A protein surface that mixes oily side chains with charged ones asks two things of a binder. The oily parts need to be covered closely enough to keep water out, while any charge the binder covers needs a polar partner to replace the water it loses. The helical site here, on the maize TPR repeat-containing thioredoxin TTL1, poses that problem with leucines, valines and aromatic rings alongside glutamates.

Our binder is a nanobody, with three binding loops (CDR1, CDR2 and CDR3) on a supporting framework. No assay lies behind what follows: structures and binding outcomes alike are computed predictions.

The target sequence is: MALGRFDHAVSSIDKARIIDPGNTEVITMHNKVKSVARARSLGNELFNSGKFSEACVAYGEGLKQHPVNKVLYCNRAACRFKLEQWEKSIEDCNEALKIQPNYTKALLRRAASYGKVAYFVLQPFLFFNPFFLI

The starting nanobody is: EVQLQASGGGFVQPGGSLRLSCAASGATFSLAAMGWFRQAPGKEREFVSAISIGPPSTHYYADSVKGRFTISRDNSKNTVYLQMNSLRAEDTATYYCAWISYRGSRGRSIYWGQGTQVTVSS

Co-folded model of the target and the binder:
Amino acid sequence: MALGRFDHAVSSIDKARIIDPGNTEVITMHNKVKSVARARSLGNELFNSGKFSEACVAYGEGLKQHPVNKVLYCNRAACRFKLEQWEKSIEDCNEALKIQPNYTKALLRRAASYGKVAYFVLQPFLFFNPFFLI
Amino acid sequence: EVQLQASGGGFVQPGGSLRLSCAASGATFSLAAMGWFRQAPGKEREFVSAISIGPPSTHYYADSVKGRFTISRDNSKNTVYLQMNSLRAEDTATYYCAWISYRGSRGRSIYWGQGTQVTVSS
Repeated sequence: MALGRFDHAVSSIDKARIIDPGNTEVITMHNKVKSVARARSLGNELFNSGKFSEACVAYGEGLKQHPVNKVLYCNRAACRFKLEQWEKSIEDCNEALKIQPNYTKALLRRAASYGKVAYFVLQPFLFFNPFFLI
Repeated sequence: EVQLQASGGGFVQPGGSLRLSCAASGATFSLAAMGWFRQAPGKEREFVSAISIGPPSTHYYADSVKGRFTISRDNSKNTVYLQMNSLRAEDTATYYCAWISYRGSRGRSIYWGQGTQVTVSS
């Protein structure tokens, strides 16, 4: 999952810098796109290594530079889900859904987090038959 | 700061029906579920039913009420309902609405309403 729309955006911004290297708006956009790509790549590496707290921080750094990136929000939501921070995972999914309301990955992660919350708060009242709680 | 107003209790013959409602007001952040518990005289408060916040919402019932009671929610009015059919004498209790919050590492908190009496008798 390392390849995607970011590869095309980075290529397009690199071409724009070659054509107009002194343009402050192009330079600023180029730096933001590269910063987001680095944050995504580092976060993915940390996540795949099981370092979820560090991955969460890496994705968060990318969001500081580009706060309307649905993929970074959804990826941070995955980290927060693994850290059992389900309310924060839901918040990140909701931010991704503000950007794209039909973003399937964010919808599914939000549903999973809501399921974890429901189980956590109600499980003591439903413990009589655990085989039927799935 | 969350306040719960429960209503709909009363007297009913065995086999009859009642519908309880509970309107919540105040802060709604961190809501995880709304539900109903009941307490008969001399007994501990017991779980009756709950509806989780979603989407999707999931409906939960104590074994003693499955098939007879139905929980539902009206998000536009921040209100939960309990439809109670085929009532029995053992359903006689004070019924309490519960607002169940989830606060991450701080865990679960339950906020209770005042309760409404349900009496099933000939």

Residues are numbered sequentially along each chain, not by an antibody scheme. At the outset, the binder's framework residues Phe37, Phe47 and Tyr60 cover the target's Leu122, Phe125 and Leu126, while its CDR3 gathers around the target's Val121. Each variant is built on the best design so far and compared with it.

Once I100Q is introduced, the nanobody becomes a far weaker binder in the prediction. Its Ile100, in CDR3, rests against the target's Val121, whereas the glutamine version cannot be placed on the target with confidence. A polar amide is probably a poor substitute for hydrocarbon on this greasy spot, and the isoleucine stays.

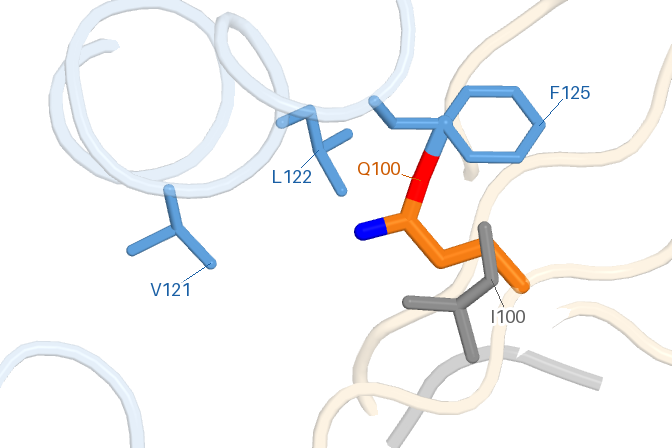
The binder's I100Q near the target's Val121, Leu122 and Phe125, with the old side chain gray, the new one orange and target residues blue. The close-ups each come from a single predicted structure, whose polar contacts are dashed; a bond that most other predictions lack is treated as absent in the text.

With I53F and I110L, predicted affinity falls. In CDR2, Ile53 grazes the target's Tyr114, but phenylalanine finds no lasting contact. In CDR3, leucine lies against the target's Phe125 just as isoleucine does. The binder also shifts, bringing its Arg108 to the target's Pro124. Either mutation could be responsible, and neither is kept.

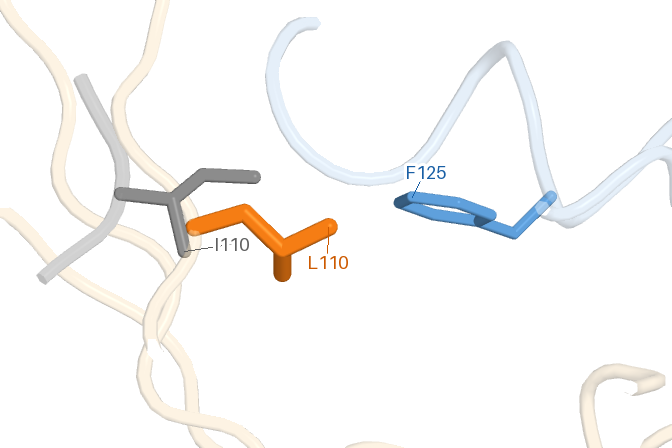
The binder's I110L beside the target's Phe125.

Once I53L and G54M are adopted in CDR2, the binder is expected to hold the target about as before. Leu53 gives up the light touch on the target's Tyr114, while Met54 reaches Tyr114, Val117 and Ala118, well beyond what glycine manages. The pose moves, and the binder's Leu31 meets the target's Glu87, Ile90 and Tyr114. Added contact does not automatically mean a better design, and the starting sequence stands.

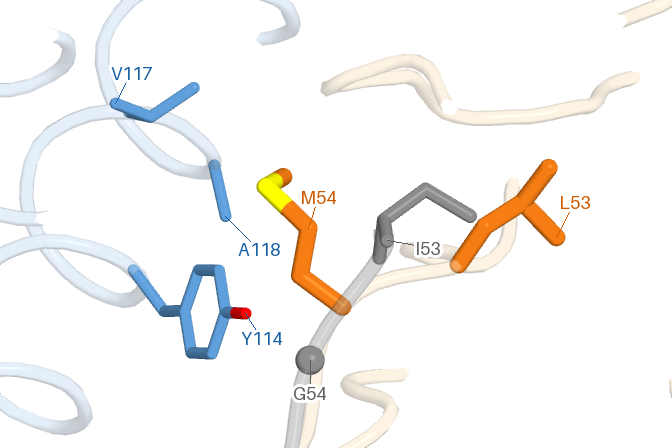
The binder's G54M and I53L with the target's Tyr114, Val117 and Ala118.

Swapping in P56A leaves a weaker predicted binder. The CDR2 proline sits against the target's Ala111, and alanine loses that contact. New ones, from the binder's Pro55 to the target's Tyr114 and from its Arg108 to Pro124, do not make up the difference. Proline may help through its ring's contact or by stiffening the loop, and it remains.

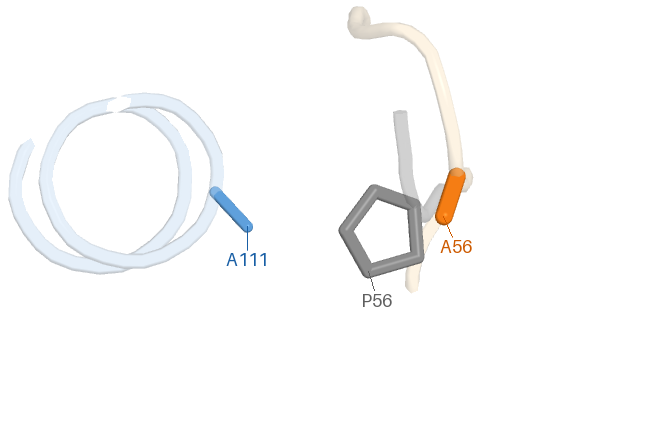
The binder's P56A next to the target's Ala111.

For G54S, the computed verdict on binding is much worse. The binder's Gly54 only brushes the target's Tyr114, yet with serine there is no reliable binding position. Lack of room is an unconvincing reason, since the larger methionine is tolerated alongside I53L. A small polar group may suit this spot poorly, but the contacts do not settle it. Glycine is retained.

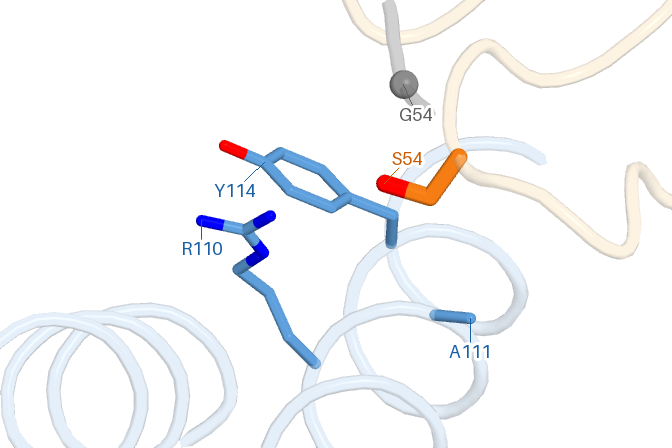
The binder's G54S near the target's Arg110, Ala111 and Tyr114.

When G54L and I100R go in together, the nanobody becomes a far weaker predicted binder. No trustworthy complex emerges to replace Gly54's faint contact with the target's Tyr114 or Ile100's contact with its Val121. A charge on that oily patch is a plausible culprit, given the glutamine result, though the leucine may also contribute. Both are discarded.

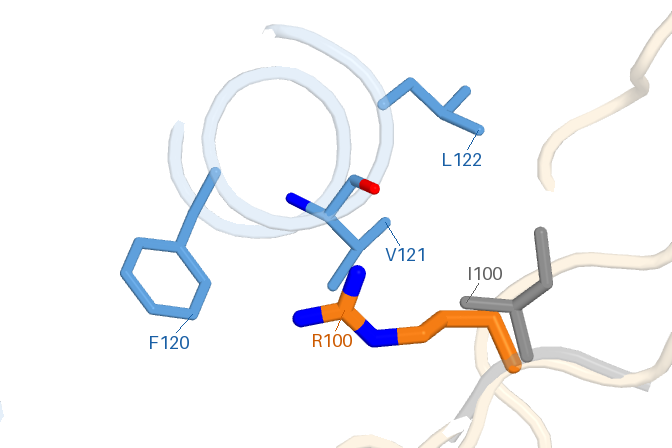
An overlay of the binder's I100R with the target's Phe120, Val121 and Leu122.

With I53R, modelled affinity drops sharply. The binder's isoleucine barely reaches the target's Tyr114, and the arginine version has no dependable pose. So slight a contact hardly explains so large a loss, although a positive charge may be unwelcome here. The starting design is still the best so far.

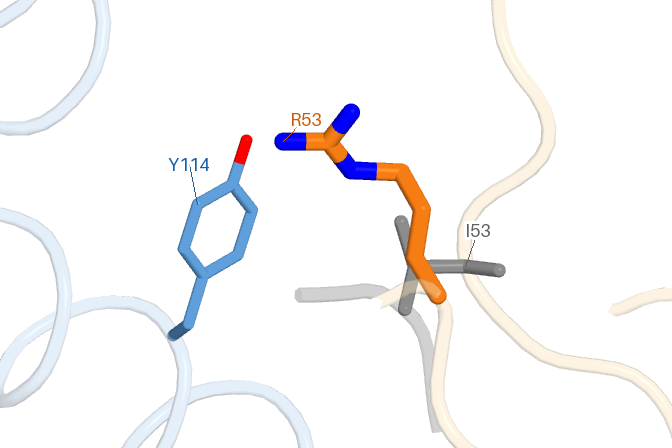
An overlay of the binder's I53R with the target's Tyr114.

Once the P55T variant is adopted, the binder is predicted to grip the target more tightly. This CDR2 position trades glancing contacts with the target's Arg110, Ala111 and Tyr114 for equally light ones with Leu107, Leu108 and Ala111. The gains come elsewhere: the binder's Ala32 meets the target's Tyr114, its Tyr60 meets Tyr119, and its Arg108 reaches Glu87. Removing proline's backbone constraint may let the nanobody settle more comfortably. This becomes the best design so far.

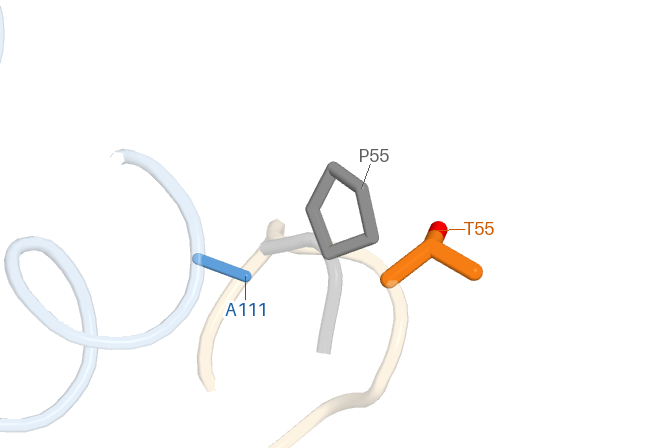
An overlay of the binder's P55T with the target's Ala111.

Swapping Y102I and R108V into CDR3 leaves a much weaker binder, by prediction. Tyr102 spans the target's Glu87, Ile90, Tyr114 and Val117, and isoleucine no longer reaches Ile90. Val108 keeps arginine's contacts with the target's Val117 and Val121, but loses Trp86 and the salt bridge, or charge pairing, with Glu87. The binder's Ala32 also leaves Tyr114, and its Ile110 leaves Phe125. The shorter side chains seem to loosen the wider interface, and the pair is dropped.

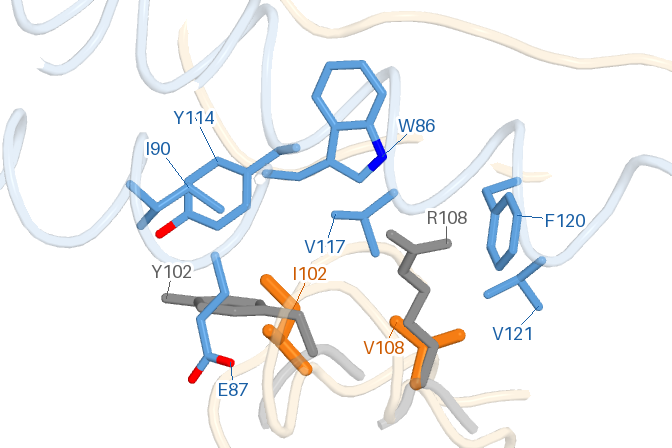
The binder's Y102I and R108V among target residues including Trp86, Glu87, Ile90, Val117 and Val121.

The predicted binding verdict on A32Y is far worse. In CDR1, Ala32 nestles against the target's Tyr114 and Val117, while the tyrosine version cannot be positioned convincingly. A space that fits a methyl group probably has no room for an aromatic ring, so alanine stays.

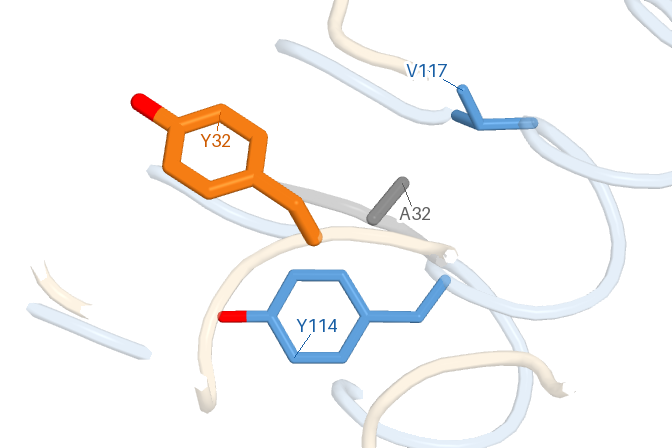
An overlay of the binder's A32Y with the target's Tyr114 and Val117.

Once I53M and R108K are introduced, the nanobody becomes a tighter binder in the model. Met53 lies against the target's Tyr114, as Ile53 does in the current pose. Lys108 holds none of arginine's contacts, not even the salt bridge to the target's Glu87. Instead, the binder's Arg103 pairs with Glu87 and its Ser109 meets the target's Val121. The glutamate can apparently be served from more than one CDR3 position. Neither mutation can claim the credit alone, and both are carried forward.

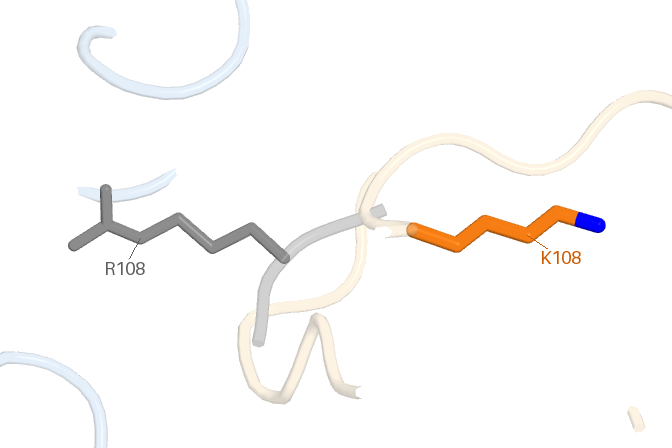
An overlay of the binder's R108K, with no target residue near enough to draw.

With L31D and R103D, computed affinity plunges. The binder's Leu31 only skims the target's Tyr114, but its Arg103 forms salt bridges with Glu87 and Glu91. The variant has no credible pose. Aspartate facing those glutamates would turn attraction into repulsion, a likely cause, though the charge at position 31 may hurt too. Neither is kept.

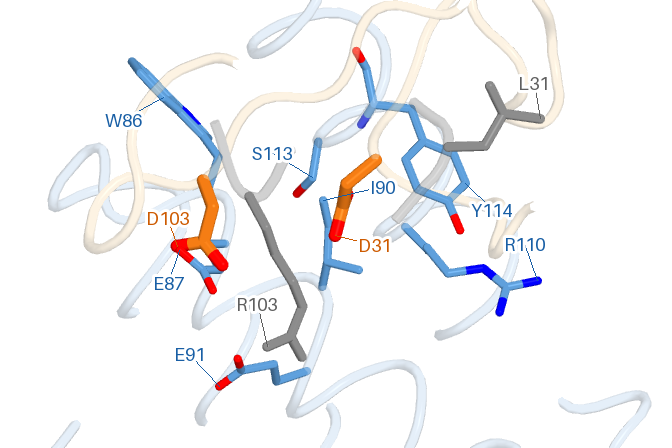
An overlay of the binder's R103D and L31D with target residues including Glu87, Glu91 and Tyr114.

Once the variant with M53I and R103S is adopted, the binder is expected to hold the target more loosely. Isoleucine preserves methionine's contact with the target's Tyr114, whereas Ser103 loses the salt bridges and scarcely reaches Glu87. That points to the missing charge, although undoing the methionine could also matter. Met53 and Arg103 remain.

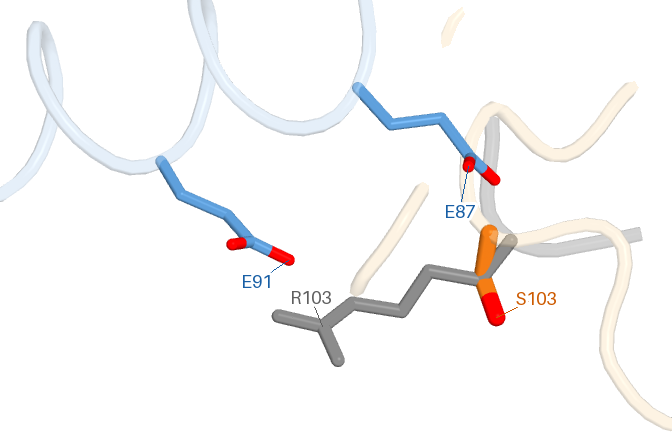
The binder's R103S facing the target's Glu87 and Glu91.

Swapping in Y102W leaves a far weaker predicted binder. The binder's tyrosine fits among the target's Glu87, Ile90, Tyr114 and Val117, but tryptophan yields no confident placement. Being aromatic is evidently not enough: the larger ring system may crowd the site, and it lacks tyrosine's hydroxyl. The mutation is set aside.

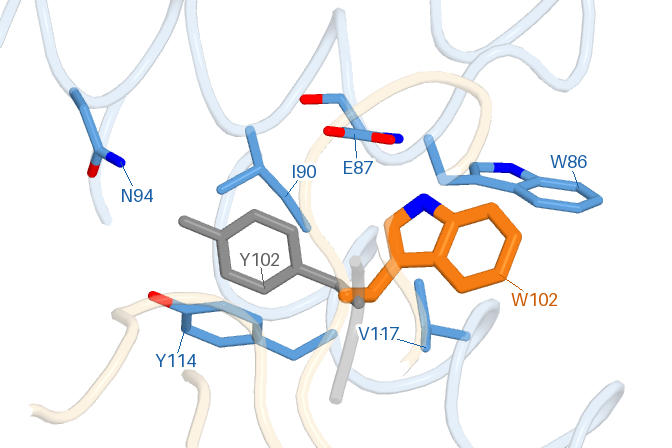
An overlay of the binder's Y102W with target residues including Glu87, Ile90, Tyr114 and Val117.

For L31N with Y102I, the modelled verdict is much worse. The binder gives up Leu31, which brushes the target's Tyr114, and the broadly engaged Tyr102, and no reliable complex results. Asparagine's share is unknown, but every variant that replaces Tyr102 fares badly, suggesting that its size and shape matter. Both mutations are dropped.

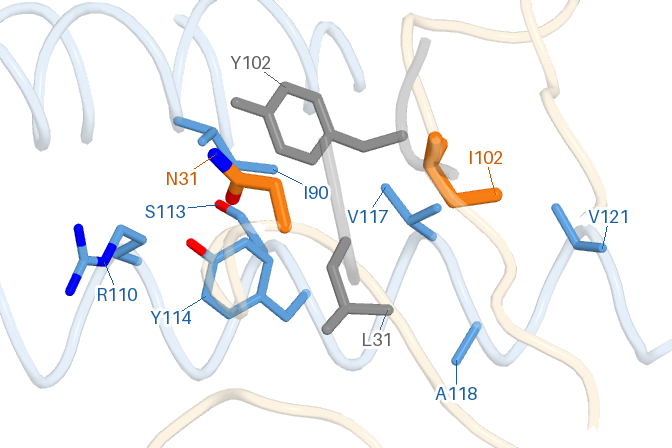
An overlay of the binder's Y102I and L31N with target residues including Ile90, Tyr114 and Val117.

The best design overall carries I53M, P55T and R108K. It is predicted to bind far better than the starting nanobody, with a confidently modelled interface.

Its sequence is: EVQLQASGGGFVQPGGSLRLSCAASGATFSLAAMGWFRQAPGKEREFVSAISMGTPSTHYYADSVKGRFTISRDNSKNTVYLQMNSLRAEDTATYYCAWISYRGSRGKSIYWGQGTQVTVSS

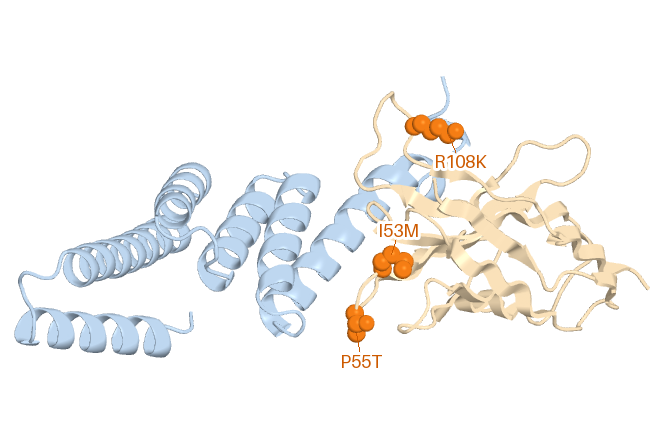
The whole final complex, with the target pale blue, the binder pale orange and side chains that differ from the start as orange spheres.

What the predictions favor on this target is close nonpolar coverage with a positive charge at its edge. The target's Val121, Leu122, Phe125 and Leu126 are covered by the binder's aliphatic Ile100 and Ile110 and aromatic Phe37, Phe47 and Tyr60, the last also hydrogen bonding to the backbone of the target's Gly115. Those framework aromatics are never varied, so their role is inferred from contacts alone.

Around the target's Tyr114 and Val117, the favored binder has a small Ala32, a nonpolar Met53 and a tyrosine at 102, with threonine preferred over proline at nearby position 55. The target's Glu87 and Glu91 call for a cationic partner, supplied here by Arg103. The predictions argue against polar or charged side chains at binder position 100, arginine at 53, serine at 54, alanine at 56, a bulky ring at 32, replacing Tyr102 and, more tentatively, leaving the glutamates facing a neutral or negative side chain.